# Changing a minibinder against a Streptococcus IrrE-like protein

The target is an IrrE N-terminal-like domain-containing protein from Streptococcus. Its site combines helical surfaces with neighbouring loops, and the binder is an 83-residue helical minibinder.

Target sequence: MGRDVTQLTDELISHIGLTIPIDLNKIISYFSDIEIEYDANISKDGSIKPDKEKGYLIQIKNKELDIDNPKGYRDRFTIAHELGHLFLEHLTDQDELFREGTSEVEYEANDFAANLLMPKAEFIECVYNNLDEEGLCNLDAVSDYFRVSISAVKTRGKFLGVFSW

Starting binder: QKFDVTEKQAERYARSLVRQYKKQGSLDKKTIKFFFFMKFGEYISPEQLEEIYKKFQSYIAEYKDDPEEQIAILAEAFKKVLQ

Here is the predicted structure of the unmutated complex.
């Protein structure tokens, strides 16, 4: 796997001074060589590539920018996923991902996004603070706290062992 | 402690740090340490950090009127220190 995803995301959060919900615009603006643009015509939900003038260019298909709107939660995860490709060194100077590692590269980028948007300790605490009398988690409350989709909450909880598979 | 840094990578690092400096008005050791940690996935040595910081402070002032030369000389210095 190479890099310690948790160490990278923890350092990023600590150095920039990020709080929950993670402000992705603060990350992008901190780095002078990352730009984001919206293009409804791209074939994927998002992409990232090197750019001679801007350093790295993230493209997102959906124009929803309001992080308080649940429609923007998926875009937040997509942006974090593309940042994962950058910070995990998945990109070459020629804007190519290695074909042989495509599924593993995508898994690592998802792991980066999950660790960035839903840090382990905060996620576990949030889940336990939102259990009902029967021990069932209010997934909407957790989703809104981190500004991520319910699907992302479920997946995170399963990987961390607080939800059954 | 050595890192595999190409000429092209060193130039990119220099451009990024100069842009960061101009954006923030300064560039301290904490920021340089963080920058290279994010590039390498591990911390550069205290000796490398001191030398990079020293070179940066000197060349950012000395070559302020020639941005492309400033980038070139910083890139060369970074590569030398990191390799």
């Amino acid at each position: 796997m190479g890099r310690d995803v948790t160490q990278l995301t923890d350092e990023l959060i600590s150095h920039i001074g990020l709080t929950i919900p993670i402000d992705l615009n603060k990350i992008i603006s901190y780095f002078s060589d990352i730009e984001i643009e919206y293009d409804a015509n791209i074939s994927k939900d998002g992409s990232i590539k090197p750019d001679k003038e801007k350093g790295y260019l993230i493209q997102i298909k959906n124009k929803e920018l309001d992080i308080d709107n649940p429609k923007g939660y998926r875009d937040r995860f997509t942006i974090a996923h593309e940042l994962g490709h950058l910070f995990l060194e998945h990109l070459t100077d020629q804007d190519e991902l290695f074909r042989e590692g495509t599924s593993e590269v995508e898994y690592e980028a998802n792991d980066f996004a999950a660790n960035l948007l839903m840090p382990k300790a905060e996620f576990i605490e949030c889940v336990y603070n939102n259990l009902d009398e029967e021990g069932l988690c209010n997934l909407d409350a957790v989703s809104d706290y981190f500004r991520v989709s319910i699907s992302a909450v479920k997946t995170r909880g399963k990987f961390l062992g607080v939800f059954s598979w | 402690q050595k890192f595999d840094v190409t000429e092209k990578q060193a130039e990119r690092y220099a451009r990024s740090l100069v842009r960061q400096y101009k954006k923030q008005g300064s560039l301290d050791k904490k920021t340089i340490k963080f920058f290279f940690f994010m590039k390498f996935g591990e911390y550069i040595s205290p000796e490398q950090l001191e030398e990079i910081y020293k070179k940066f402070q000197s060349y950012i002032a000395e070559y302020k009127d020639d941005p492309e030369e400033q980038i070139a000389i910083l890139a060369e210095a970074f590569k030398k220190v990191l390799q």

Nothing here has been assayed: structures and binding outcomes alike are a model's predictions. Each variant is made from the running best, initially the starting binder, and compared with it.

## Arg19His

Binder Arg19, in helix 1, rests against target Ser32 and hydrogen-bonds to the backbone of target Glu53. Does Arg19His raise predicted binding?

Result: It doesn't; predicted binding is about flat, and the starting binder stays. His19 keeps the Ser32 contact but loses the Glu53 bond, which therefore seems dispensable. Elsewhere, binder Arg12 gains a hydrogen bond to target Tyr56, while binder Ser16 loses its backbone bond to target Ser32.

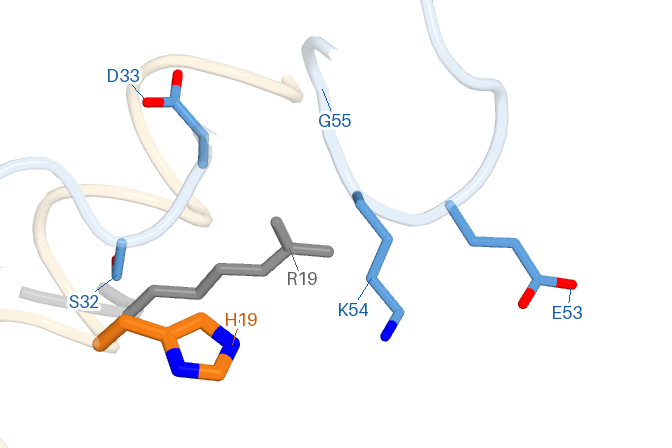
Arg19His near target Ser32, Asp33 and Glu53, with the old side chain gray, the new one orange and target residues blue. The close-ups each come from a single predicted structure, whose polar contacts are dashed; some don't hold up in repeat predictions, and the text doesn't count them.

## Phe40Pro

Binder Phe40, in helix 2, only grazes target Arg3. Can the Phe40Pro variant out-bind the running best in the model?

Result: No, it falls far short and is dropped. The model cannot place it reliably on the target. Proline lacks the backbone hydrogen that helices use for bonding, so it may distort this end of helix 2.

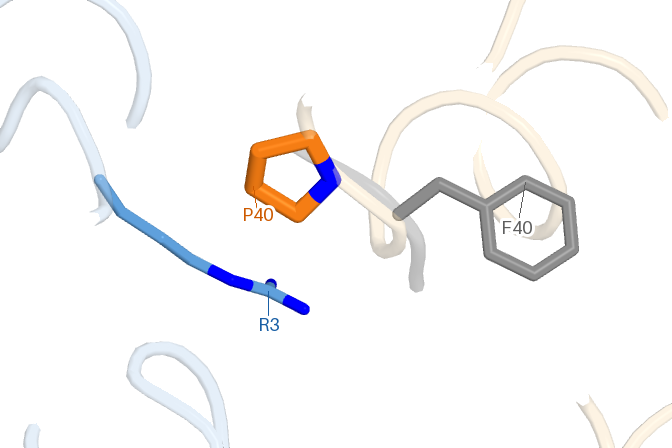
Phe40Pro beside target Arg3, with the variant overlaid on the earlier design's pose.

## Phe34Ser

Binder Phe34, in helix 2, nestles among target Glu11, Leu12, His15, Tyr30 and Phe31. In your opinion, does Phe34Ser push predicted affinity up or down?

Result: Down, by a lot, so Phe34 stays. No dependable bound arrangement emerges. Small, polar serine probably leaves empty the largely hydrophobic pocket that the ring fills.

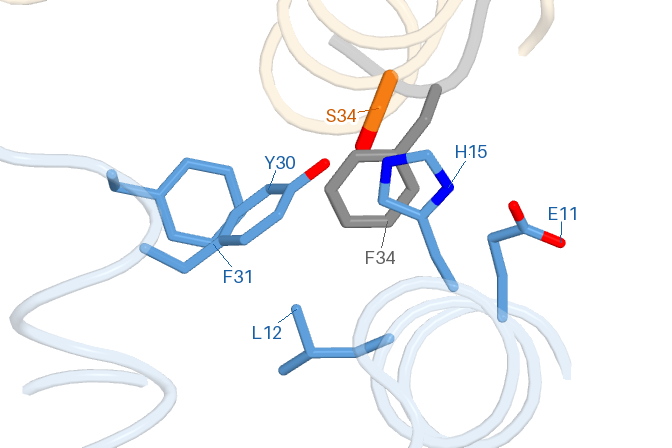
Phe34Ser among target Glu11, Leu12, His15, Tyr30 and Phe31.

## Met38Lys

Binder Met38, in helix 2, lies against target Leu8, Leu12 and Phe87, and its backbone hydrogen-bonds to target Arg3. How would you rate Met38Lys for predicted binding: helps, hurts, or neutral?

Result: Hurts, severely, and the change is discarded. The binder's placement becomes uncertain. Lysine is long and flexible like methionine, but burying its charge among these nonpolar side chains is likely costly.

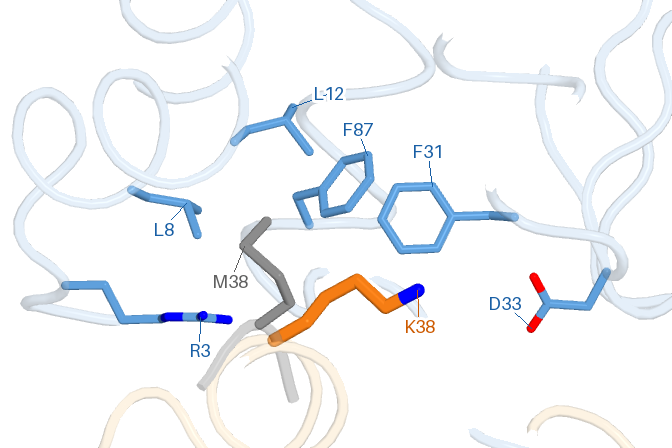
Met38Lys with target Arg3, Leu8, Leu12 and Phe87.

## Tyr13Phe

Binder Tyr13, in helix 1, has no consistent contact with the target. Does Tyr13Phe, which removes its hydroxyl, help or hurt predicted binding?

Result: Helps, and this variant becomes the running best. Phe13 makes no consistent contact either, but the interface shifts. Binder Phe35 now meets target Tyr30 and Phe31, and binder Lys39 forms a salt bridge with target Glu89. Binder Ser16 loses its hydrogen bonds to target Ser32 and Asp33, and binder Arg19 leaves Ser32. The more hydrophobic ring may settle the binder's helices differently, presenting helix 2 better.

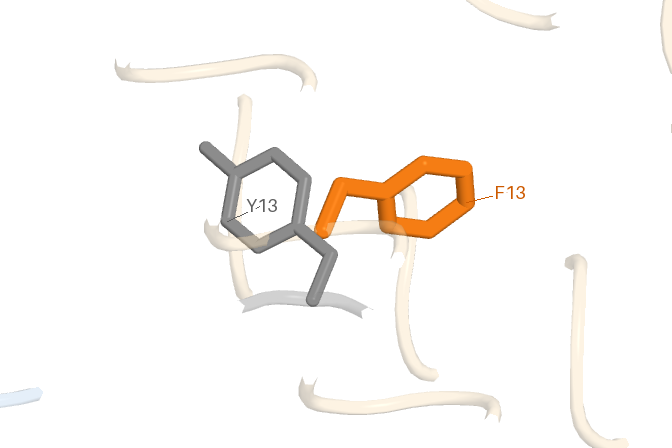
Tyr13Phe, with no target residue near enough to draw.

## Phe34Tyr

In the running best, now carrying Phe13, binder Phe34 still reaches from helix 2 to target Glu11, Leu12, His15, Tyr30 and Phe31. Is the Phe34Tyr variant a predicted improvement for binding the target?

Result: No, it's a large step backward, and Phe34 stays. The model finds no convincing way to seat this variant. The pocket may lack room or a bonding partner for the hydroxyl. Together with the serine result, this suggests a need for a snug, nonpolar fit.

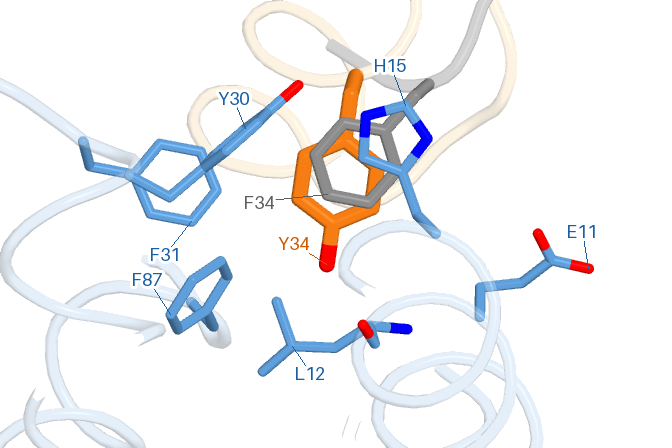
Phe34Tyr among target Glu11, Leu12, His15, Tyr30, Phe31 and Phe87.

## Lys39Asp

Binder Lys39, in helix 2, pairs its charge with target Glu89 and hydrogen-bonds through its backbone to target Arg3. Would you say Lys39Asp raises predicted binding?

Result: It doesn't; it lowers it, so Lys39 is kept. Asp39 loses both interactions and merely brushes Glu89, whose like charge probably repels it. New hydrogen bonds from the binder's Phe37 backbone to target Arg3, and from binder Tyr43 to target Gln7, do not compensate.

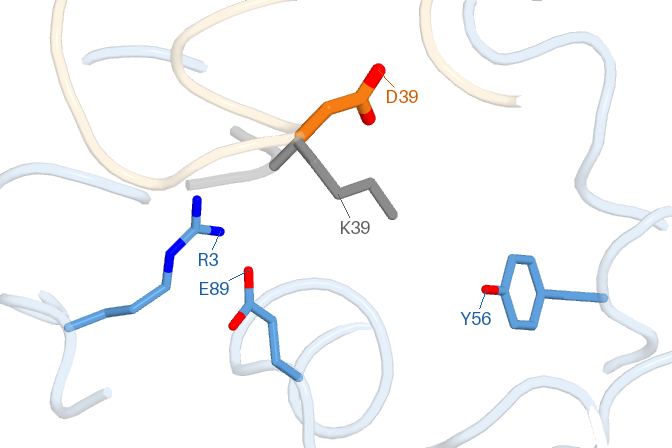
Lys39Asp with target Arg3, Tyr56 and Glu89.

## Lys79Leu

Binder Lys79 sits in helix 4, away from the target. Can the Lys79Leu variant be expected to out-bind the running best?

Result: No, it roughly ties and is not kept. Leu79 also stays clear of the target, which probably explains why losing the charge matters little.

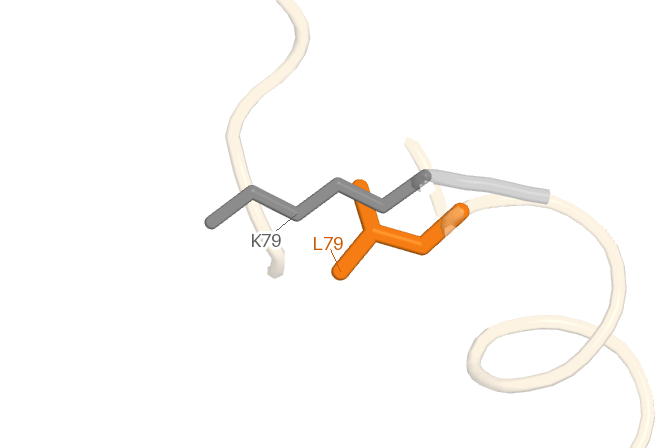
Lys79Leu, with no target residue within drawing range.

## Tyr43His

Binder Tyr43, in a loop, leans on target Glu11 and hydrogen-bonds to it. Do you think Tyr43His pushes computed affinity up or down?

Result: Neither direction, it seems, and the running best stands. His43 holds no lasting contact with the target, suggesting that the tyrosine's interaction with Glu11 contributes little.

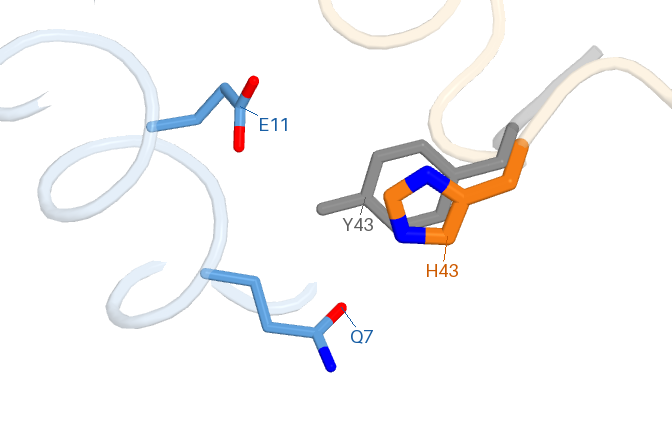
Tyr43His near target Gln7 and Glu11.

## Lys8Glu

Binder Lys8, in helix 1, has no regular partner on the target. What is your rating of Lys8Glu for modelled binding: helps, hurts, or neutral?

Result: Neutral, so Lys8 remains. Glu8 finds no partner either, although binder Arg12 gains contact with target Thr92. The charge reversal is probably tolerated because it lies outside the interface proper.

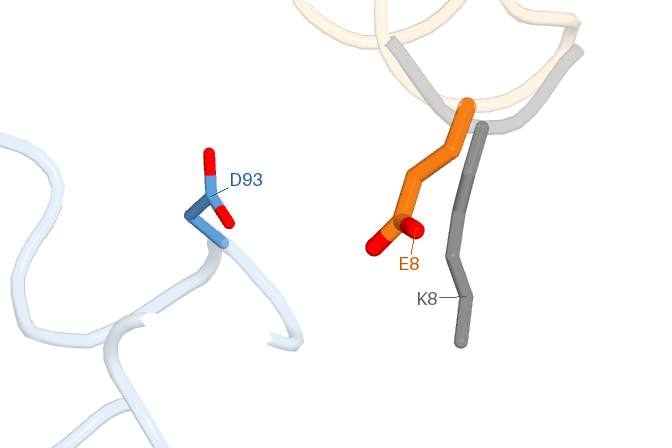
Lys8Glu with target Asp93.

## Phe37Tyr

Binder Phe37, in helix 2, lies along target Gln7, Leu8 and Glu11. Does Phe37Tyr help or hurt predicted binding?

Result: Neither, and the change is not carried forward. Tyr37 keeps those contacts, adding a hydrogen bond to target Gln7 and a backbone bond to target Arg3. This position seems open enough to accept a hydroxyl, but the new bonds may only replace bonds to water.

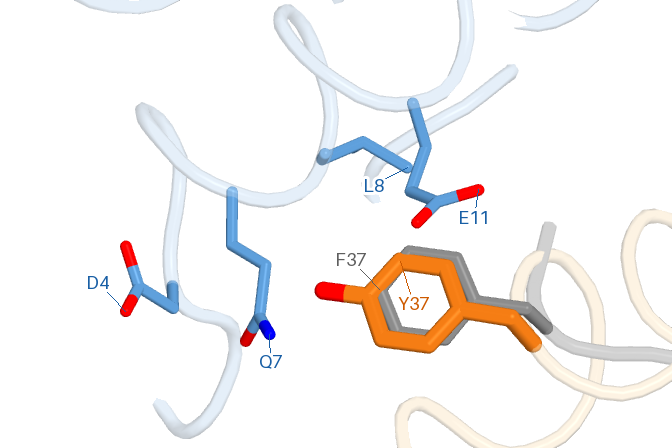
Phe37Tyr beside target Asp4, Gln7, Leu8 and Glu11.

## Arg12Gln

Binder Arg12, in helix 1, forms a salt bridge with target Asp93 in the starting design, but only skims target Thr92 in the running best. Is the Arg12Gln variant an improvement in predicted binding?

Result: No, it's on par, and Arg12 stays. Gln12 makes just a glancing contact with target Tyr56, so neither side chain appears to contribute much.

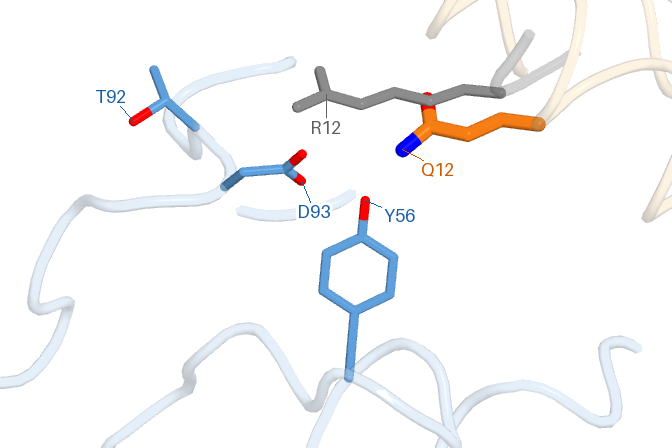
Arg12Gln with target Tyr56, Thr92 and Asp93.

## Arg19Gln

Binder Arg19, in helix 1, now rests against target Asp33. Does Arg19Gln raise computed binding?

Result: It doesn't; computed binding is essentially flat, and the running best is unchanged. Gln19 lightly brushes target Ser32 and Asp33. As with histidine earlier, the result suggests that arginine's length and charge are not needed here.

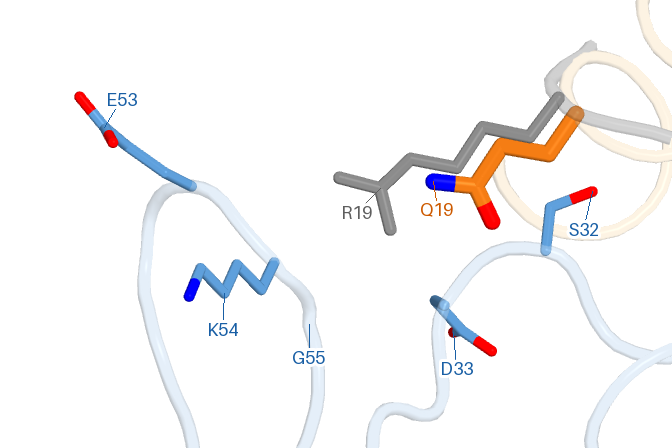
Arg19Gln near target Ser32, Asp33 and Glu53.

## Tyr21Asn

Binder Tyr21, in helix 1, makes no persistent contact with the target. Can the Tyr21Asn variant out-bind the running best in the prediction?

Result: Yes, it can, and it becomes the running best. Asn21 does not engage the target itself. Binder Gln20 next door gains a hydrogen bond to the backbone of target Ser32, while binder Phe34 loses contact with target Tyr30. The smaller side chain may let helix 1 adjust, but the contacts alone don't clearly explain the gain.

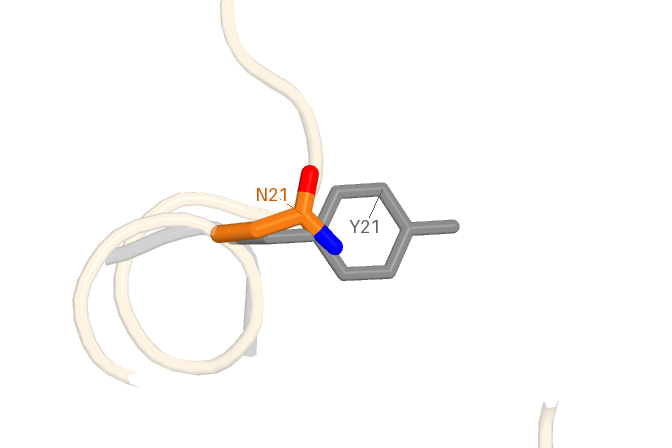
Tyr21Asn, with no target residue close enough to show.

## Gly41Tyr

In the running best, now carrying Phe13 and Asn21, binder Gly41 sits in a loop and just grazes target Arg3. In your view, does Gly41Tyr push predicted affinity up or down?

Result: Down, so Gly41 is kept. Tyr41 gains contact with target Leu8, but binder Met38 and Lys39 lose their backbone hydrogen bonds to Arg3. The bulky ring may displace that arginine, or the loop may need glycine's flexibility.

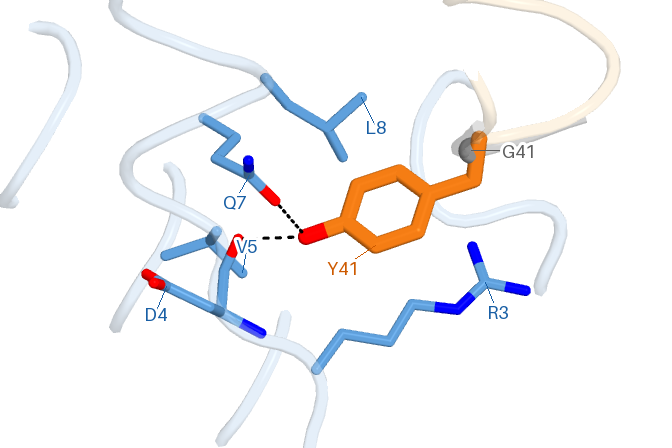
Gly41Tyr with target Arg3, Asp4, Val5, Gln7 and Leu8.

## The final design and what the target wants

The overall best is Tyr13Phe/Tyr21Asn, predicted to bind far better than the starting design, with a confidently modelled interface.

Final binder: QKFDVTEKQAERFARSLVRQNKKQGSLDKKTIKFFFFMKFGEYISPEQLEEIYKKFQSYIAEYKDDPEEQIAILAEAFKKVLQ

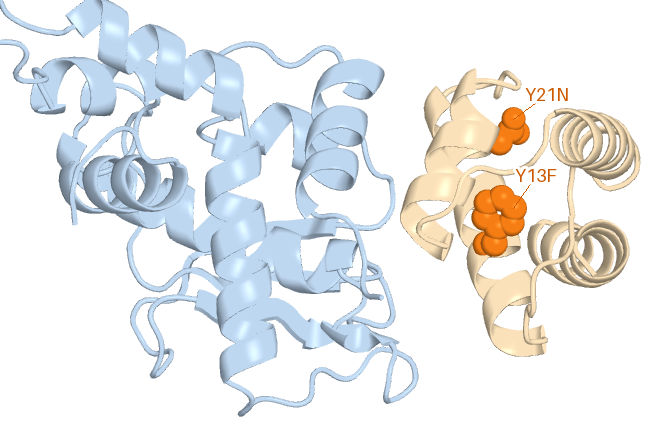
The whole final complex, with the target pale blue, the binder pale orange and the Tyr13Phe/Tyr21Asn side chains as orange spheres.

The predictions favor a hydrophobic face on binder helix 2. Phe34 fits against target Glu11, Leu12, His15 and Phe31, and Met38 covers target Leu8, Leu12 and Phe87. Flanking them, Phe35 meets target Tyr30 and Phe31, while position 37 accepts phenylalanine or tyrosine along target Gln7, Leu8 and Glu11.

Polar contacts surround that face. The backbones of binder Met38 and Lys39 hold target Arg3, and binder Gln20 and Lys23 bond to the target backbone at Ser29, Tyr30 and Ser32. Lysine is favored over aspartate at binder position 39, although its salt bridge to target Glu89 is not evident in the final complex. The gains come from binder Phe13 and Asn21, which apparently act indirectly, while positions 8, 12, 19, 43 and 79 tolerate the changes tried without benefit.

On the binder, the predictions argue against a small polar side chain or an added hydroxyl at 34, a positive charge at 38, a negative charge at 39, proline at 40 and a bulky ring at 41.